# Editing a nanobody against an archaeal Asn/Gln amidotransferase domain-containing protein

The target, an Asn/Gln amidotransferase domain-containing protein from Archaea, possibly shown as a single domain: MAITSEQYFYALNGAVLKNKNDLLEFLKTVDSSTFKHHVNLEKNDFANWIDGVLKEKRLAKKISQTNNPEEMINYIGETIKQKDQKKMDKKSVITLLVNSING

The starting nanobody: QVQLVESGGGLVQAGGSLRLSCAASGRTSSDYNMGWFRQAPGKERDIVAAIFPYGGRAYYADSVKGRFTISRDNAKNTVYLQMNSLKPEDTAVYYCNAFLNFLYFSSESRSWGQGTQVTVSS

In silico complex, binder last:
Amino acid sequence: MAITSEQYFYALNGAVLKNKNDLLEFLKTVDSSTFKHHVNLEKNDFANWIDGVLKEKRLAKKISQTNNPEEMINYIGETIKQKDQKKMDKKSVITLLVNSING
Amino acid sequence: QVQLVESGGGLVQAGGSLRLSCAASGRTSSDYNMGWFRQAPGKERDIVAAIFPYGGRAYYADSVKGRFTISRDNAKNTVYLQMNSLKPEDTAVYYCNAFLNFLYFSSESRSWGQGTQVTVSS
Repeated sequence: MAITSEQYFYALNGAVLKNKNDLLEFLKTVDSSTFKHHVNLEKNDFANWIDGVLKEKRLAKKISQTNNPEEMINYIGETIKQKDQKKMDKKSVITLLVNSING
Repeated sequence: QVQLVESGGGLVQAGGSLRLSCAASGRTSSDYNMGWFRQAPGKERDIVAAIFPYGGRAYYADSVKGRFTISRDNAKNTVYLQMNSLKPEDTAVYYCNAFLNFLYFSSESRSWGQGTQVTVSS
């Protein structure tokens, strides 16, 4: 579900993140000083946003436990692939049920 | 800790201009993002523009790009929204706010003020 503009993530370098895919792409290109501003010994702003705004607690926990942007990219990417696979599995089951009725 | 007061609204004809001010008081606002939001009757409050602390970068909603300019005067602790080529659909109450990352989940977020009314007649 889309979030409102009051819930967007406004990053130090001027990037505005509206969803999980935006965060994924942002992490691929973000400069080190911007990243360390948001993720350091005091805080993990991305974990807080994923938990409080995107409501993905398991992902937020994984993100909170790392300061490595490549690990964050992998964790976020896995949740996108898992969601896509579940959609495909659900579609395949429906197709199978339709075929068995007709057969 | 930071107190913000919006001003500069009014009634203006379409095609006209207004400049809104967001005067900040308190310890520091140089590290905060500053944003202008607006809410028309029956609609959600939505971002108009934001100015970031680093490099003078700005974000604009698509509906206002090229017509609105956000700026910051650090000496006066004031953020401005210059609104040109105003349209009736820009009619709304305009609010400013300060935030580090996102508005509702930062410990440094503040509540919304009264805002300043902008009315654009055709």

The target site combines an N-terminal stretch, T4 to K18, containing the strands F9–A11 and G14–V16, with helical residues including H38, D45, N48, W49, G52 and V53. Numbering is sequential along each chain and follows no antibody scheme.

Every structure and binding verdict here comes from computation, not experiment. Each trial edits the nanobody and is compared with the current lead, the best design so far.

## Trial 1

F52R/F102G, in CDR2 and CDR3 respectively, is disfavored by the calculation, so the starting design remains the current lead. Two aromatic rings are removed and a charge is added, but neither design docks reliably, leaving no contacts to interpret.

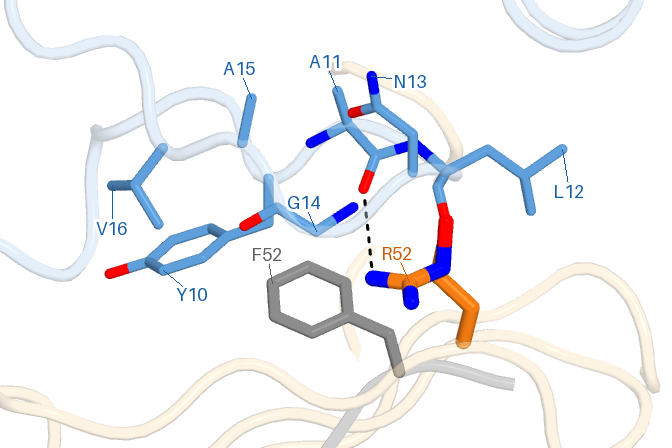
F52R beside target residues Y10 to V16, with the old side chain gray, the new one orange and the target's residues blue. Each close-up shows one of several predicted models, with close polar atoms joined by dashes; the text goes by what most predictions agree on, which may be fewer bonds.

## Trial 2

The calculation favors T28G/F105L, in CDR1 and CDR3, and both edits are carried forward. The nanobody now adopts a defined pose. Neither smaller residue touches the target consistently, however, so their contacts do not explain the gain.

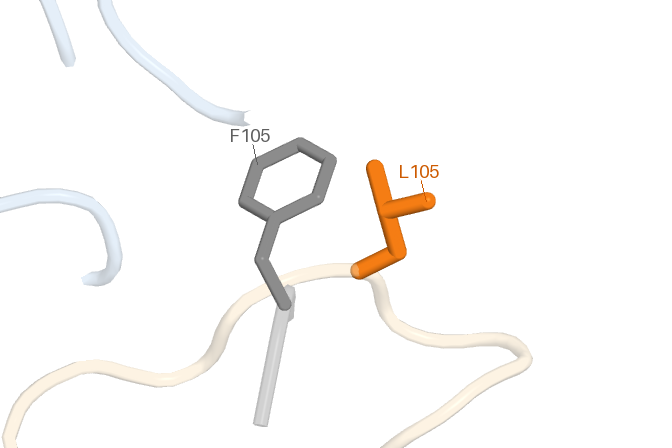
F105L, with the old binder laid onto the new pose and no target residue close enough to draw.

## Trial 3

The CDR3 pair L103P/Y104S is favored and becomes the current lead. Previously, L103 packs on target E6 and hydrogen-bonds with it backbone to backbone, while Y104 rests on target G52. Now P103 packs on target E6 and Y10, and S104 takes over the backbone pairing, adding a further hydrogen bond to the E6 backbone. Proline's rigidity and serine's small polar side chain may together suit this close approach.

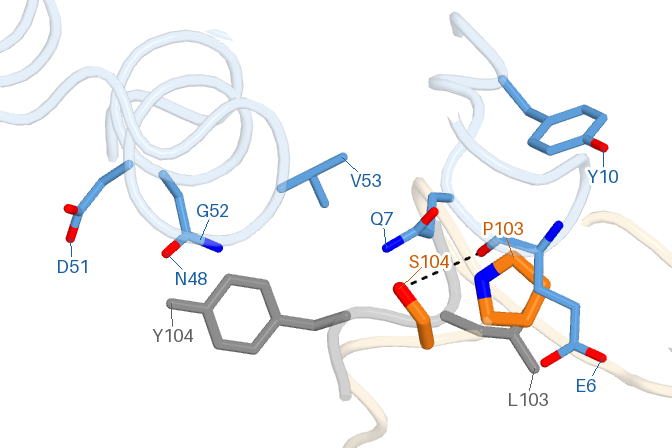
L103P/Y104S with target E6, Y10 and G52.

## Trial 4

N101S/F102G, also in CDR3, is favored and retained. Before the edit, N101 pairs with the backbone of target Y10, hydrogen-bonds to target H38 and D45, and packs on F9 and D45. Binder F102 lies against target F9, W49 and V53.

Afterwards, G102 makes the Y10 backbone bond and S101 packs on target L12. P103 moves from target E6 and Y10 to F9 and D45, and binder Y59 gains packing on target K18. The loop appears to slip by one residue, with glycine perhaps allowing a snug fit against the strand.

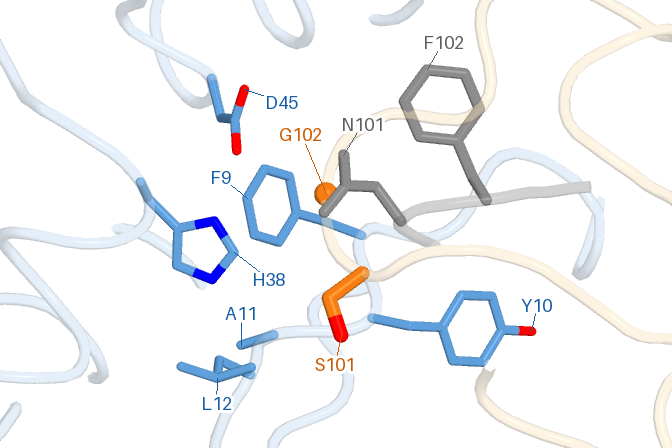
N101S/F102G with target F9, Y10, L12, H38 and D45, the old binder laid onto the new pose.

## Trial 5

Y59F/R110K, in CDR2 and CDR3, is disfavored and dropped. Y59 packs on target V16 and K18 and hydrogen-bonds to K18; phenylalanine, lacking the hydroxyl, keeps only V16. R110 bonds to the backbone of target E6, which lysine merely grazes. Either lost hydrogen bond could account for the decline.

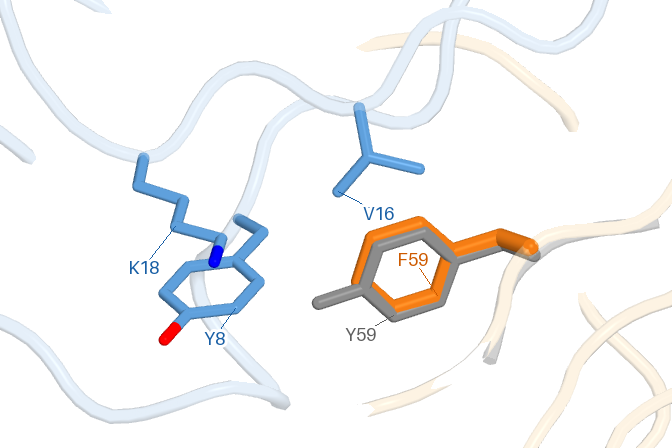
Y59F with target Y8, V16 and K18.

## Trial 6

The calculation favors P53S/R110W, in CDR2 and CDR3, making it the current lead. Binder position 53 has no persistent contact before or after. W110 exchanges arginine's bond to the target E6 backbone for packing on E6 and Y10, plausibly using its broad ring to cover both. Binder R57 gains packing on target G14, while Y59 stops packing on target K18 but keeps its hydrogen bond.

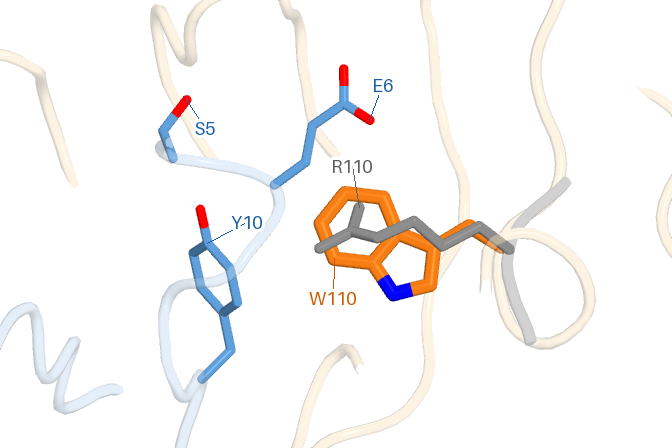
R110W with target S5, E6 and Y10.

## Trial 7

Y54D/G102A, in CDR2 and CDR3, is strongly disfavored and discarded. In the current lead, Y54 packs on target L12 and G102 pairs with target Y10; the variant has no dependable pose. Aspartate may be a poor neighbor for leucine, or even a methyl group may crowd position 102.

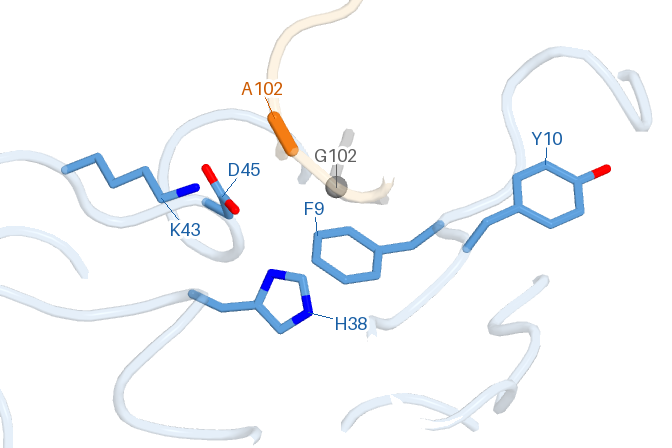
G102A with target F9, Y10, H38 and D45, the variant laid onto the earlier design's pose.

## Trial 8

With F52Y/S104Y, in CDR2 and CDR3, the design is heavily disfavored and the current lead stands. Binder F52 spans target Y10, G14 and V16, whereas tyrosine retains only G14, its hydroxyl perhaps unsuited to this largely nonpolar patch. Y104 loses serine's bond to the target E6 backbone and only brushes E6 and Y8. The bond from binder Y59 to target K18 also disappears.

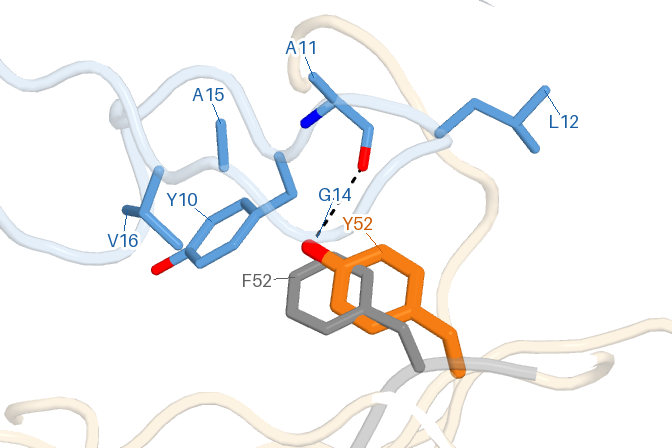
F52Y with target Y10, G14 and V16.

## Trial 9

The calculation strongly disfavors F52Y/S101I, in CDR2 and CDR3, and it is dropped. Binder Y52 again keeps only target G14. I101 adds target A11 to serine's L12 contact, and binder R57 reaches target N13. The framework, however, loses F37's packing on target E6 and the hydrogen bonds from D46 and I47 to target S5, suggesting a shift of the whole nanobody.

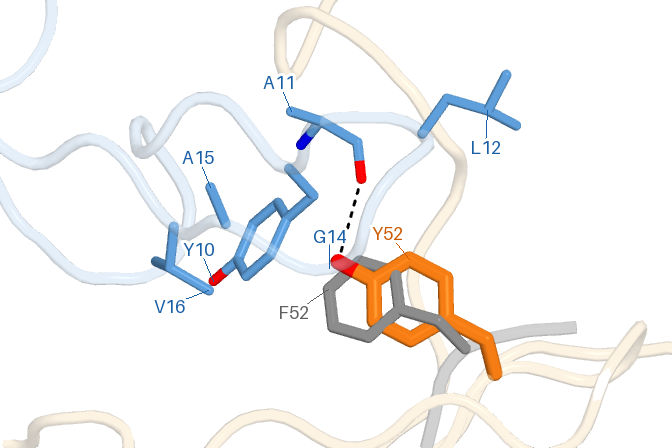
F52Y with target Y10, A11, L12, G14 and V16.

## Trial 10

S101N/P103L restores two original CDR3 residues and is disfavored by a wide margin, so neither is kept. N101 packs on target L12, as serine does. L103 trades proline's contacts with target F9, D45 and W49 for W49 and V53. Proline's compact ring may better fill the space between strand and helix.

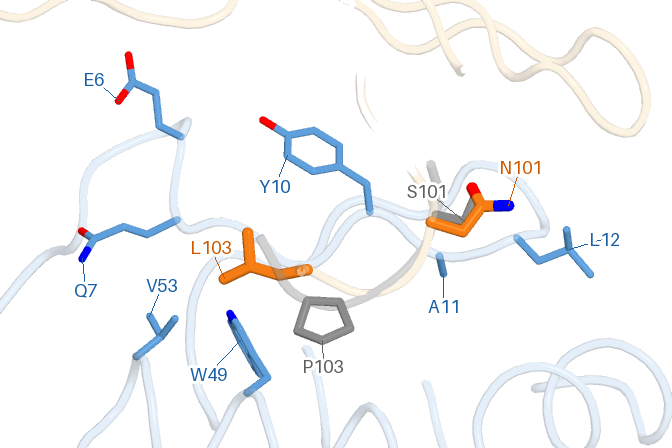
S101N/P103L with target Y10, L12, W49 and V53.

## Trial 11

Y59E/L105T, in CDR2 and CDR3, is strongly disfavored and set aside. E59 still touches target V16 but loses the hydrogen bond to K18, despite their complementary charges. L105, which in the current lead packs on target N48, G52 and V53, becomes a threonine touching only G52. The shorter, more polar side chain probably covers this helix less well.

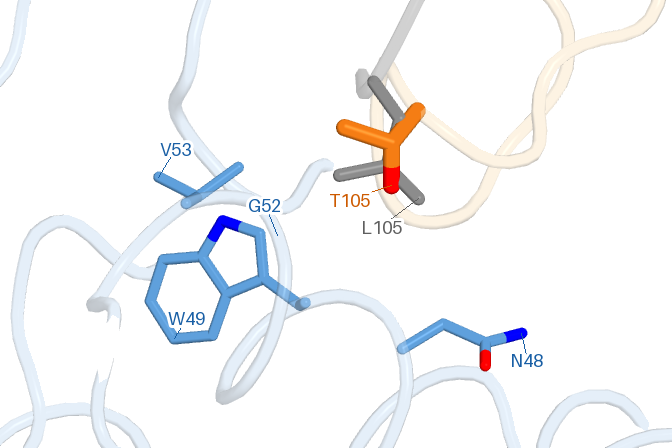
L105T with target N48, W49, G52 and V53.

## Trial 12

The calculation disfavors Y59I/S104R, in CDR2 and CDR3, leaving the current lead unchanged. I59 packs on target Y10 and V16 but cannot supply tyrosine's bond to K18. R104 gives up the target E6 backbone bond and lies on Y10, which binder W110 no longer touches. The new packing apparently fails to repay these losses.

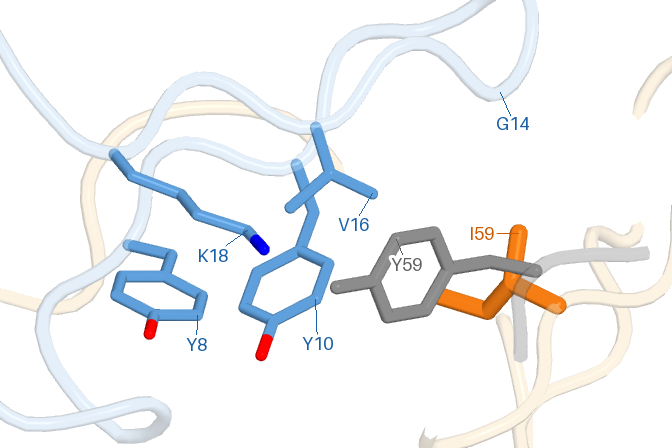
Y59I with target Y10, V16 and K18.

## Trial 13

Reverting CDR3 with G102F/P103L is heavily disfavored, and the edits are discarded. F102 packs on target F9, D45, N48 and W49 but loses glycine's backbone bond with Y10. L103 makes no lasting contact. The phenyl ring seems to occupy proline's former place at the expense of strand pairing.

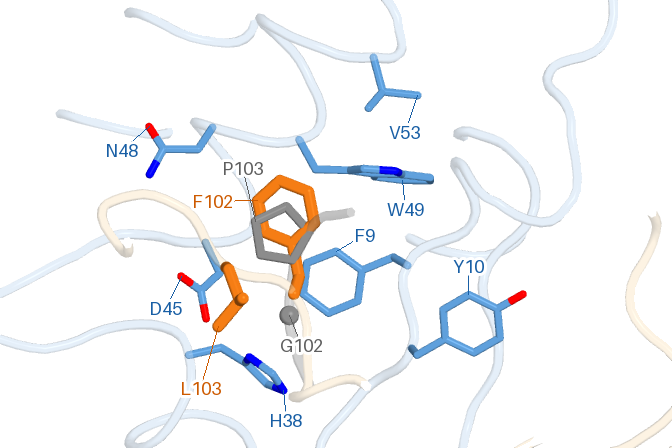
G102F/P103L with target F9, Y10, D45, N48 and W49.

## Trial 14

S104N/W110R, both in CDR3, is neither favored nor disfavored, and the current lead stays. N104 loses the target E6 backbone bond and only skims Y10. R110 replaces tryptophan's packing on target E6 and Y10 with its own bond to the E6 backbone. That bond may compensate for serine's, suggesting two ways to engage E6.

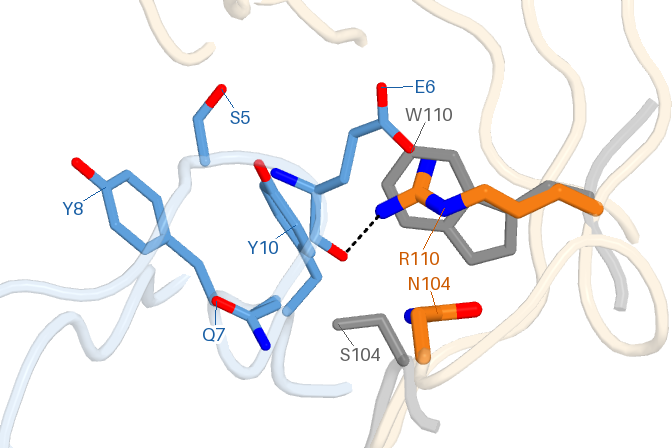
S104N/W110R with target E6, Y8 and Y10.

## Trial 15

Y59A/G102T, in CDR2 and CDR3, is strongly disfavored and not retained. No reliable pose emerges. Alanine removes the side chain that meets target V16 and K18, while branched threonine may obstruct backbone pairing with target Y10.

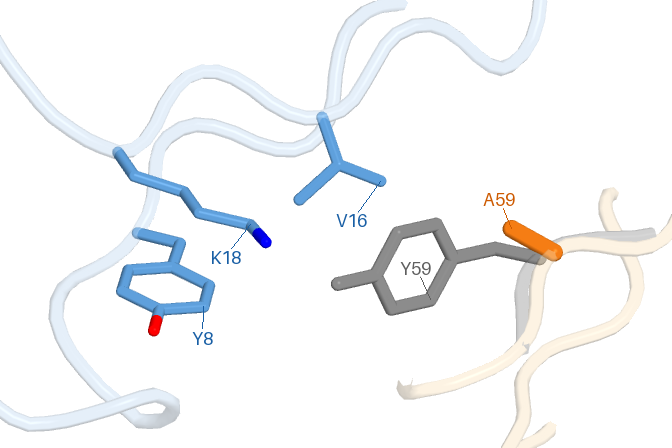
Y59A with target Y8, V16 and K18, the variant laid onto the earlier design's pose.

## Trial 16

The calculation heavily disfavors R57A/G102H, in CDR2 and CDR3, so it is dropped. Docking is again uncertain. R57's packing on target G14 may matter, but every replacement of G102 has accompanied a large decline, pointing to limited room beside target Y10.

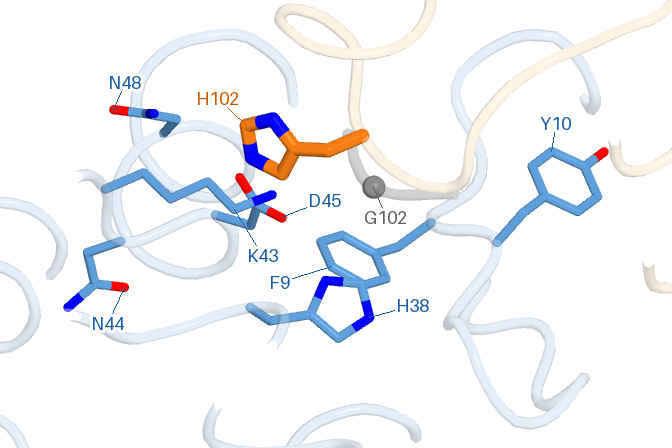
G102H with target F9, Y10, H38 and D45, the variant laid onto the earlier design's pose.

## Trial 17

F52Y/S101M, in CDR2 and CDR3, is strongly disfavored and left behind. Without a trustworthy pose, the fate of binder F52's contacts with target Y10, G14 and V16, and of S101's with L12, is unknown. Tyrosine 52 recurs in three large declines, but always alongside a bulkier CDR3 residue.

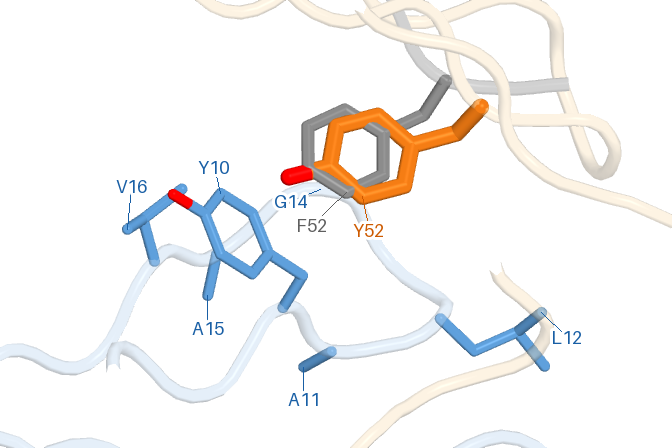
F52Y with target Y10, L12, G14 and V16.

## Trial 18

The CDR2 pair Y54I/Y59V is disfavored and not adopted. I54 preserves tyrosine's packing on target L12, and framework R45 gains packing on target E6. V59 keeps target V16 but loses the K18 hydrogen bond, a plausible cause of the decline.

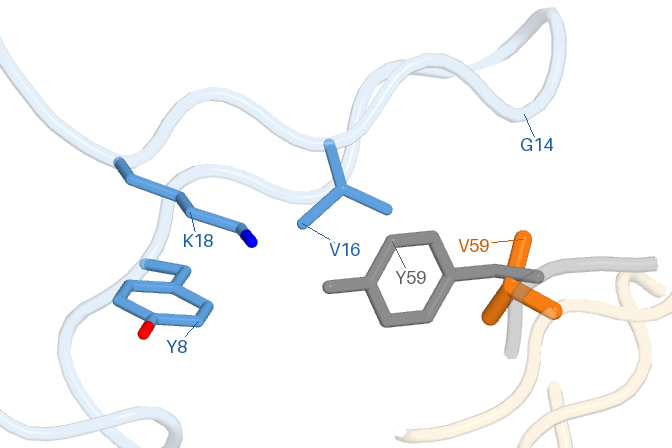
Y59V with target Y8, G14, V16 and K18.

## What the target wants from a binder

The best design comes from trial 6 and carries T28G/P53S/N101S/F102G/L103P/Y104S/F105L/R110W. The calculation favors it greatly over the start and predicts its interface with confidence.

Its sequence: QVQLVESGGGLVQAGGSLRLSCAASGRGSSDYNMGWFRQAPGKERDIVAAIFSYGGRAYYADSVKGRFTISRDNAKNTVYLQMNSLKPEDTAVYYCNAFLSGPSLSSESWSWGQGTQVTVSS

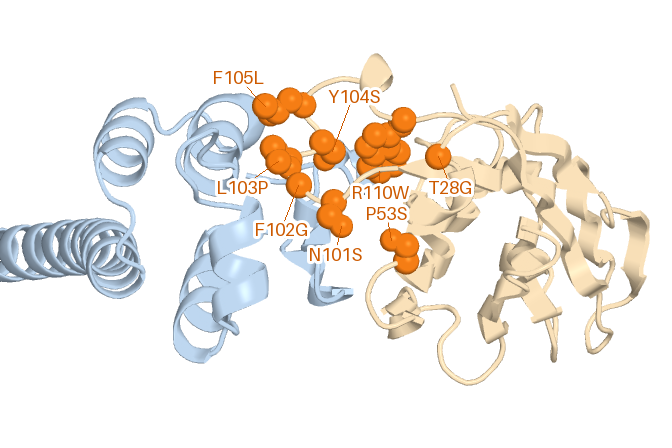
The final complex, with the target pale blue, the binder pale orange and side chains that differ from the start as orange spheres.

Because edits come in pairs, preferences at single positions remain inferences. In CDR3, the predictions favor a small serine at 101 beside target L12, glycine at 102 pairing with target Y10, and proline at 103 against target F9, D45 and W49. They favor a nonpolar leucine at 105 over target N48, G52 and V53. Target E6 is served about equally by binder S104 with W110 or N104 with R110.

In CDR2, they favor phenylalanine at 52 across target Y10, G14 and V16, a ring or other hydrophobic group at 54 against target L12, and tyrosine at 59 to both pack on target V16 and hydrogen-bond to K18. Binder R57 covers target G14.

Several unedited binder residues complete the modelled interface. F99 and I47 pack on target Y10, F37 and W112 pack on target E6, R45 forms a salt bridge with E6, and D46 and the I47 backbone hydrogen-bond to target S5.

The predictions argue against any side chain at binder position 102, leucine at 103 in this arrangement, added bulk at 101, large residues at 104, threonine at 105, polar additions at 52, a negative charge at 54, and replacements at 59 that give up the bond to target K18.